# Designing a minibinder against Nitrospira TonB

The binder covers a mostly helical surface of the energy transducer TonB from Nitrospira, where nonpolar side chains lie among charged and polar ones beside a loop. The 69-residue minibinder meets this surface with its first two helices.

Target sequence: MPSIRESIRLVNRPTPRAREAIVSRILHADYGWLAEMLFAKVEQSKRYPTFAKSRRWQGNVMLQAVIHEDGSISDITIVTPSGHSILDLDAVALLEQASPVQLKYPLGQSHVVVHIPIGYRLE

Starting binder: DKREIYREFVRMFRFLMDHVKDPELLEKVIQLMLAFRKARSRGGSEEELKEFLKEFGELYKEVKRRERQ

Folding the sequences together gives this model.
Amino acid sequence: MPSIRESIRLVNRPTPRAREAIVSRILHADYGWLAEMLFAKVEQSKRYPTFAKSRRWQGNVMLQAVIHEDGSISDITIVTPSGHSILDLDAVALLEQASPVQLKYPLGQSHVVVHIPIGYRLE
Amino acid sequence: DKREIYREFVRMFRFLMDHVKDPELLEKVIQLMLAFRKARSRGGSEEELKEFLKEFGELYKEVKRRERQ
Repeated sequence: MPSIRESIRLVNRPTPRAREAIVSRILHADYGWLAEMLFAKVEQSKRYPTFAKSRRWQGNVMLQAVIHEDGSISDITIVTPSGHSILDLDAVALLEQASPVQLKYPLGQSHVVVHIPIGYRLE
Repeated sequence: DKREIYREFVRMFRFLMDHVKDPELLEKVIQLMLAFRKARSRGGSEEELKEFLKEFGELYKEVKRRERQ
């Protein structure tokens, strides 16, 4: 499974003021710290829904969400469904429960739009 | 407030996903979650969202009652 850090990408790039953009890029420009915080919060609560596990349903859900400067997560939508509603809705609930995240560093803008993959795989 | 309502709804939803074994009851849980999300996305009032929470609470009570059998 690919690292969630490498899979979380900025989808919508607001146009920051040039000076603020330079500072953001010098200090924390790749948002790797945000990806790690989101990954940790999601993994903390992640579990396989019982019915889906019994049916051996697997899949990947791609979510889109808005991360705000105060760490709140909003506007969670399913960009790519897994093929099973129970997995999709569990992924949504997972991300909702991760809100708010305690931001380690400023975002450098009011919000960022991210894509977040959540994988359900049986071993 | 609406955040608190949504937080409670999500908490109950995850409990039900862990405990419901009956496929018909699980389908009701899923449909209610989908309906709640739809109402929220169209700007549903706090009162409307509370009605969903009340209905979900009845389903939660029913699940707990069935688990005693």

All structures and binding changes here come from computation, and none has been checked by experiment. Each step mutates the template, meaning the best binder so far. The binder residues discussed are numbered 40 or below, and TonB's are 45 or above.

## Step 1: M17L

M17, in binder helix 1, rests against TonB I86. What does M17L do?

Result: It is predicted to boost binding and joins the template. L17 keeps I86, adds contact with D90 and makes a backbone hydrogen bond to T50. Branched leucine may fit this spot more snugly.

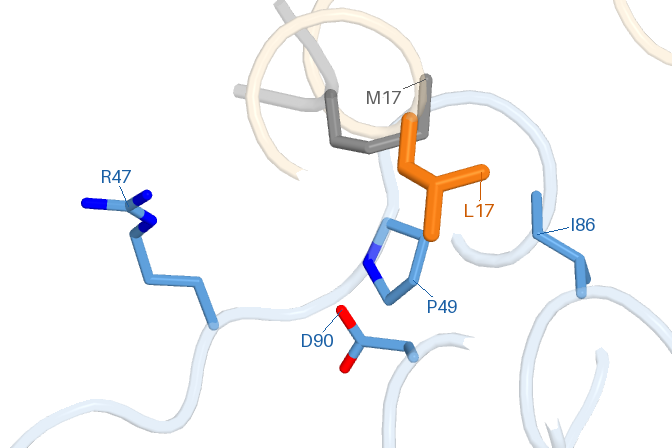
M17L near TonB P49, I86 and D90, with the old side chain gray, the new one orange and target residues blue. In every panel, a dashed line is a polar contact in that particular model; the text goes by what most predictions agree on, which may be fewer bonds.

## Step 2: L26V

In helix 2, L26 touches TonB F51 and I86. How does the smaller side chain of L26V fare?

Result: Predicted binding is stronger, so the mutation is kept. V26 touches only F51, and the contacts do not explain the gain.

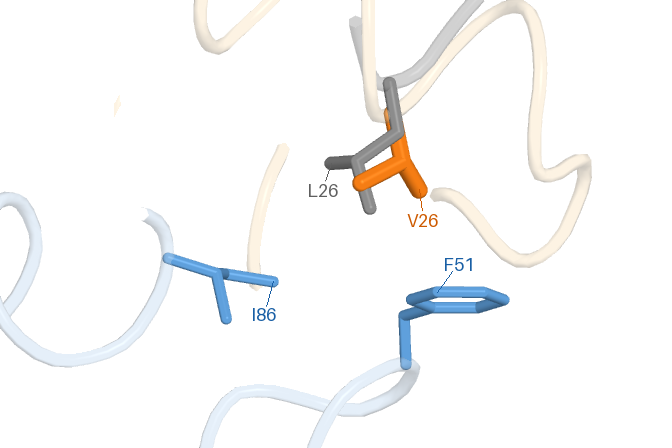
L26V beside TonB F51 and I86.

## Step 3: K21R

Binder loop residue K21 lies against TonB T50. Does K21R matter?

Result: Predicted binding is about the same, and K21 stays. Arginine offers the same charge and T50 contact, which probably makes the two interchangeable.

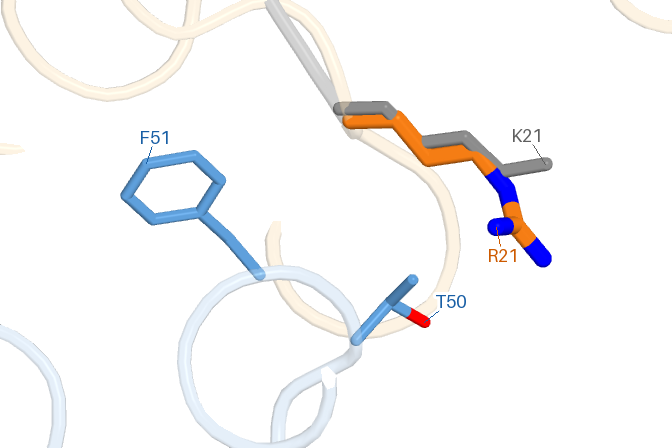
K21R with TonB T50 and F51.

## Step 4: R37L

R37, in helix 2, hydrogen-bonds to the backbone of TonB I76 and leans on V92. What follows from R37L?

Result: It is expected to hurt greatly and is dropped. Leucine still meets V92 but cannot donate the hydrogen bond, the likely cause. Elsewhere, M33 gains contact with A93, and R14 no longer rests against Q97.

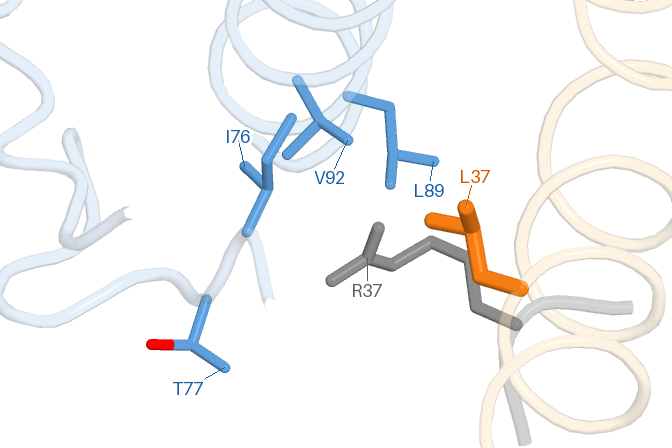
R37L near TonB I76 and V92.

## Step 5: P23A

P23 sits early in helix 2, against TonB F51. What is the effect of P23A?

Result: Little change is predicted, and the template stands. Alanine also reaches F51, suggesting that the proline ring is dispensable.

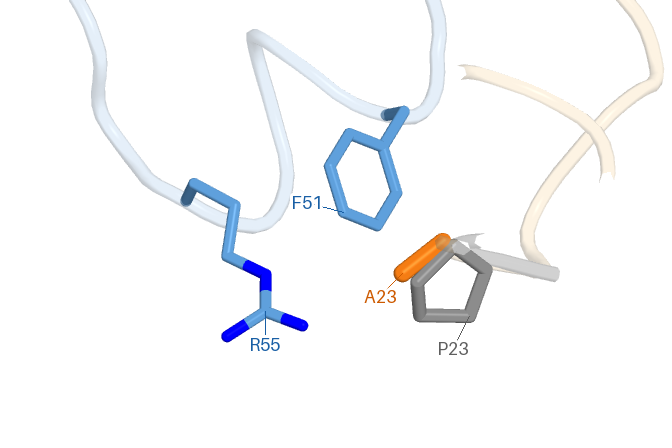
P23A beside TonB F51 and R55.

## Step 6: Y6F/F13W/M33L

Y6 touches and hydrogen-bonds to TonB E96, F13 covers L89 and A93, and M33 meets L89. How does Y6F/F13W/M33L compare with the template?

Result: Predicted binding holds level, and none is adopted. F6 touches E96 without the hydrogen bond, W13 bonds to the L89 backbone while contacting V92 and A93, and L33 keeps L89. L17 and I30 gain contacts, but V10 loses A93 and L17 loses P49 and its T50 bond. Gains and losses may cancel.

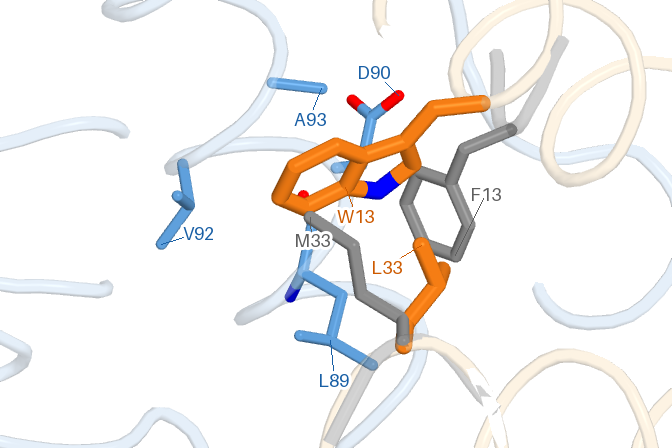
F13W and M33L with TonB L89, V92 and A93.

## Step 7: F13E

The F13 ring in helix 1 lies over TonB L89 and A93. What happens with F13E?

Result: Predicted binding is far weaker, so F13 remains. E13 keeps A93 but loses L89 and sits near the like-charged E96. R37 trades its I76 bond for a salt bridge to E96. Lost nonpolar contact and charge repulsion probably both contribute.

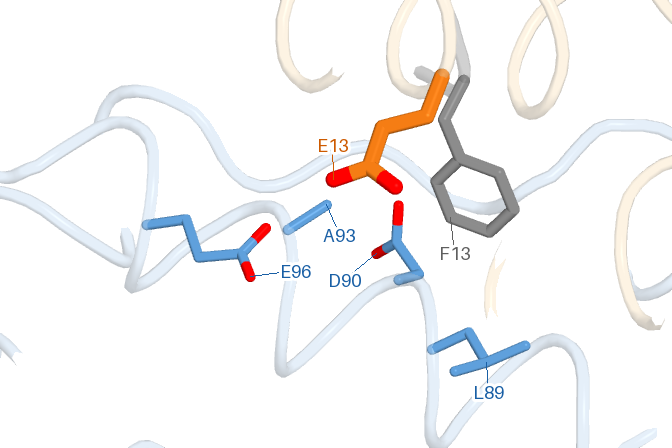
F13E near TonB L89, A93 and E96.

## Step 8: I30Y/M33Q/R37L

Along helix 2, I30 touches TonB I86 and L89, M33 touches L89, and R37 engages I76 and V92. What does I30Y/M33Q/R37L do?

Result: It is predicted to diminish binding sharply and is discarded. The binder cannot be placed reliably, so its new contacts are unknown. R37L may suffice to explain the loss, given step 4, leaving the other mutations unjudged.

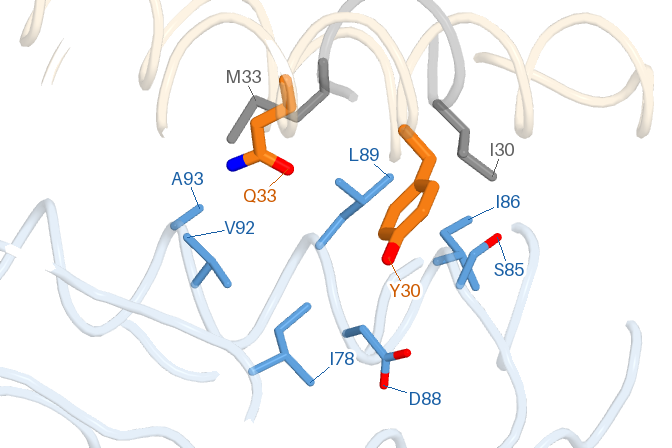
I30Y and M33Q with TonB I86, L89 and V92.

## Step 9: L34Y

L34, in helix 2, contacts TonB L89. How does the larger ring of L34Y fare?

Result: It is expected to make little difference and is not kept. Y34 retains L89 and adds a hydrogen bond to S85, which may merely replace bonds to water.

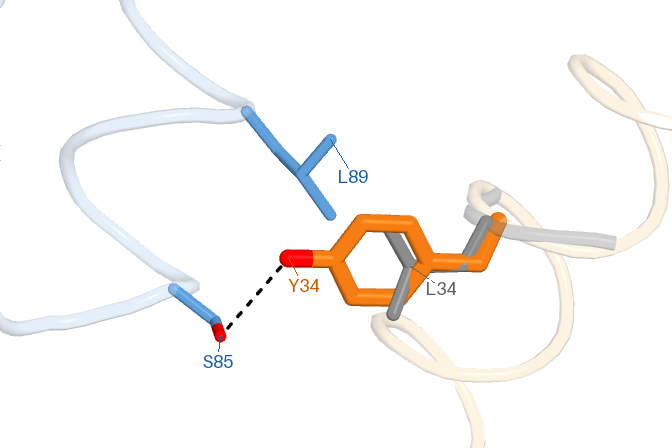
L34Y beside TonB S85 and L89.

## Step 10: V26I

V26 touches TonB F51. What does the extra carbon of V26I bring?

Result: Predicted binding is essentially unchanged, and V26 stays. Isoleucine regains I86, which the original leucine also touched, so that contact does not explain the preferences here.

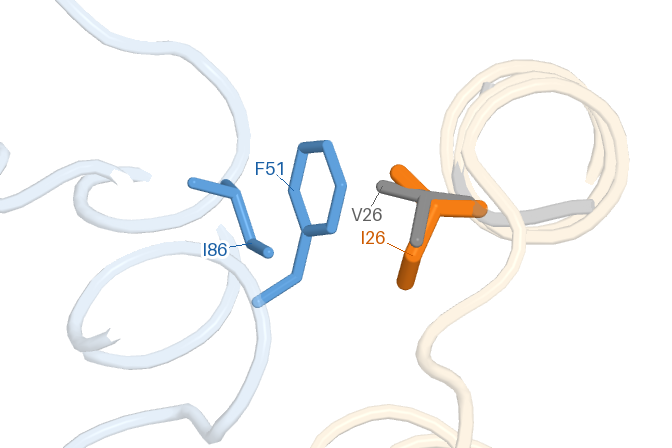
V26I near TonB F51 and I86.

## Step 11: R37E

R37 reaches TonB V92 and the I76 backbone. What comes of reversing its charge with R37E?

Result: The mutation is expected to hurt badly and is rejected. E37 makes no lasting target contact, probably because glutamate is shorter and cannot donate a hydrogen bond to a backbone carbonyl.

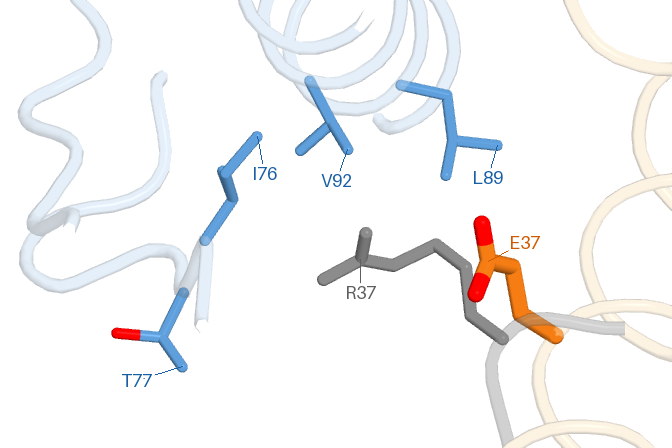
R37E with TonB I76 and V92.

## Step 12: R14F

R14, in helix 1, forms a salt bridge with TonB D90 and hydrogen-bonds to Q97 and the S45 backbone. It lies along A93, L94 and Q97, near the positive R47. What does R14F change?

Result: Predicted binding is much weaker, and R14 stays. F14 still lies along those residues but forms none of the polar bonds, while V10 loses E96 and Q97. Arginine's bonds apparently outweigh any repulsion from R47.

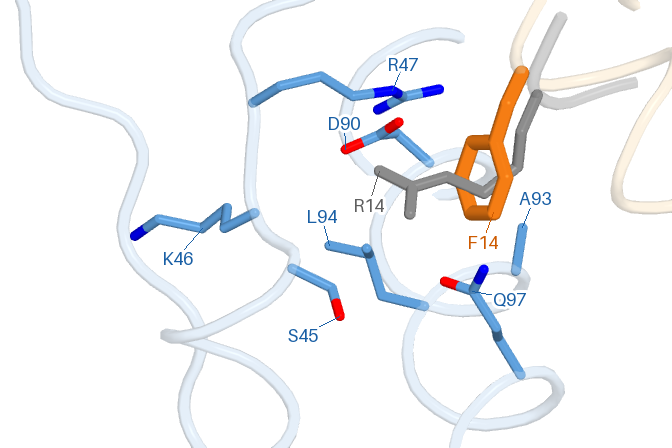
R14F among TonB S45, D90, L94 and Q97.

## Step 13: L17V/H19F/R37G

L17 contacts TonB P49, T50, I86 and D90, H19 grazes T50, and R37 engages I76 and V92. How does L17V/H19F/R37G fare?

Result: The set is predicted to diminish binding and is dropped. V17 loses D90, which F13 now touches, F19 stays peripheral, and G37 has no stable contact. Losing R37 is a plausible cause, though the contacts do not explain why the penalty is milder than for R37L or R37E.

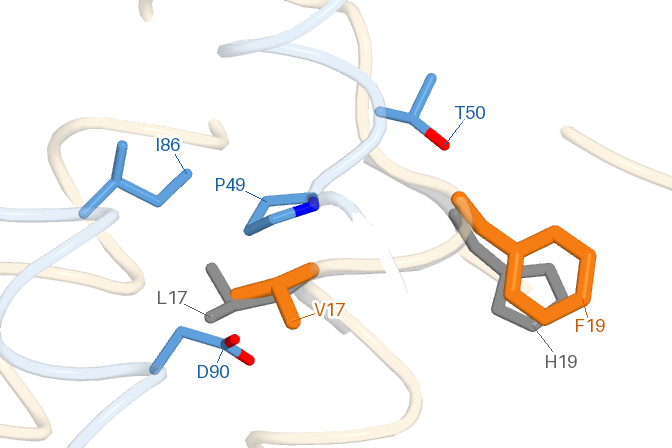
L17V and H19F near TonB P49, T50 and I86.

## Step 14: Y6N/L17F/K21M

Y6 meets TonB E96, L17 sits among P49, T50, I86 and D90, and K21 touches T50. What is the effect of Y6N/L17F/K21M?

Result: Predicted binding is weaker, so the template stands. N6 hydrogen-bonds to E96 but no longer rests on it. F17 and M21 keep their positions' contacts, and I30 gains S85. Less contact at 6 or crowding at 17 could be responsible, but neither is isolated.

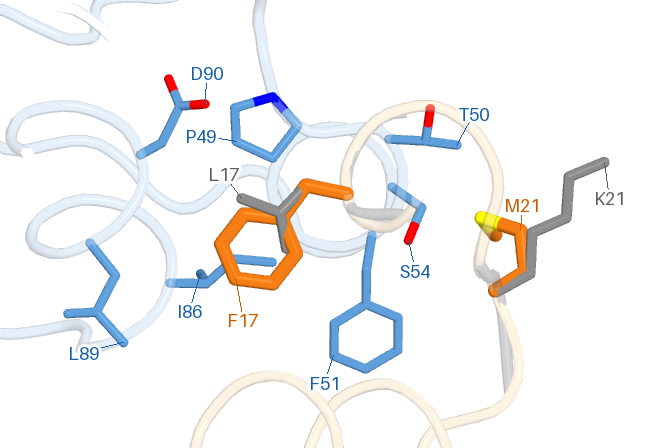
L17F and K21M with TonB P49, T50, I86 and D90.

## Step 15: R14N

R14 bonds to TonB S45, D90 and Q97 while covering A93 and L94. What happens with the short, polar side chain of R14N?

Result: It is predicted to diminish binding greatly and is not adopted. Only the Q97 hydrogen bond survives, and V10 loses E96. Together with R14F, this suggests that the site needs both reach and positive charge.

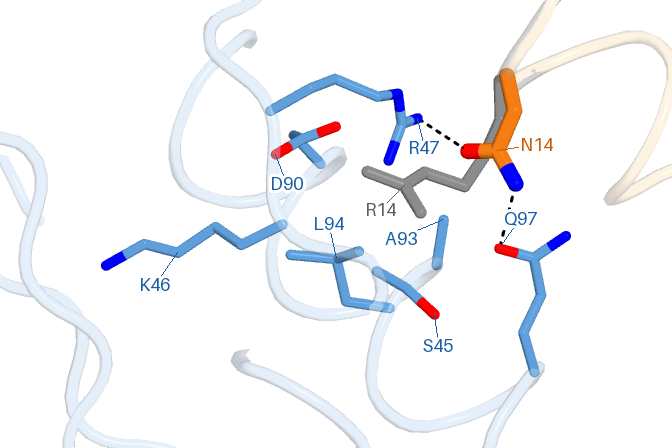
R14N among TonB S45, D90 and Q97.

## Step 16: L17M/D18E/K21E

L17 touches TonB P49, I86 and D90, D18 forms a salt bridge with R47, and both join K21 in contacting T50. What does L17M/D18E/K21E do?

Result: No clear change is predicted, and the template is retained. M17 loses P49 and D90, while E18 and E21 preserve the earlier contacts. Given step 1, the glutamates might offset a cost from methionine, but neither is tested alone.

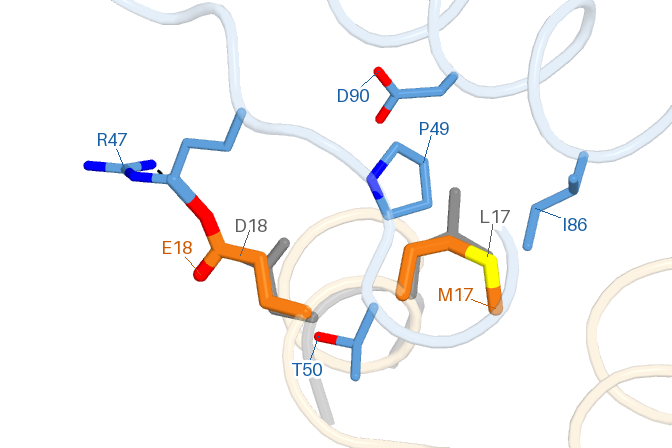
L17M and D18E near TonB R47, T50 and I86.

## Step 17: Y6K/V10I/I30L

Y6 hydrogen-bonds to TonB E96, V10 in helix 1 touches A93, E96 and Q97, and I30 touches I86 and L89. How does Y6K/V10I/I30L compare?

Result: The combination is expected to help and becomes the template. K6 forms a salt bridge with E96, while I10 and L30 keep the same partners. Charge pairing or a closer nonpolar fit may contribute, but no single mutation can take the credit.

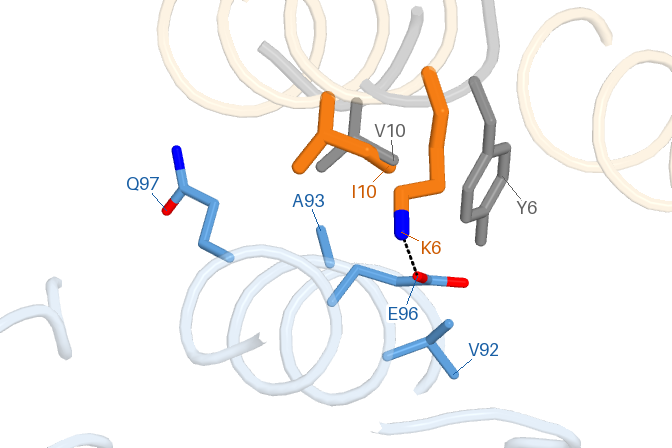
V10I and Y6K beside TonB A93, E96 and Q97.

## The best design

The design from step 17 is the best overall. It carries Y6K/V10I/M17L/L26V/I30L, its modelled interface is confident, and its predicted binding is far stronger than the starting binder's.

Final binder: DKREIKREFIRMFRFLLDHVKDPELVEKVLQLMLAFRKARSRGGSEEELKEFLKEFGELYKEVKRRERQ

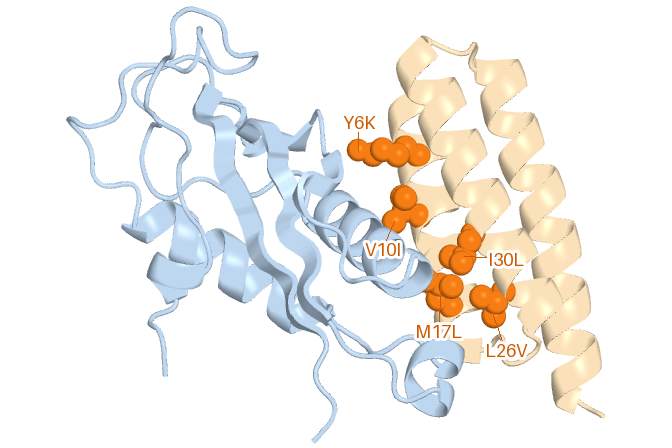
The final complex, with TonB pale blue, the binder pale orange and side chains that differ from the start as orange spheres.

## What TonB wants from a binder

The predictions favor two binder arginines flanking a nonpolar center. R14 reaches TonB S45, D90 and Q97, and R37 reaches the I76 backbone. Between them, an aromatic ring at 13 and aliphatic side chains at 10, 17, 30 and 33 cover TonB I86, L89 and A93. Leucine is favored at 17, as is valine or isoleucine at 26 against TonB F51.

At the edges, the best model pairs binder K6 and R40 with TonB E96, and binder D18 with TonB R47. Positions 21, 23 and 34 tolerate the single mutations tried. The predictions argue against replacing either flanking arginine or putting a negative charge at 13.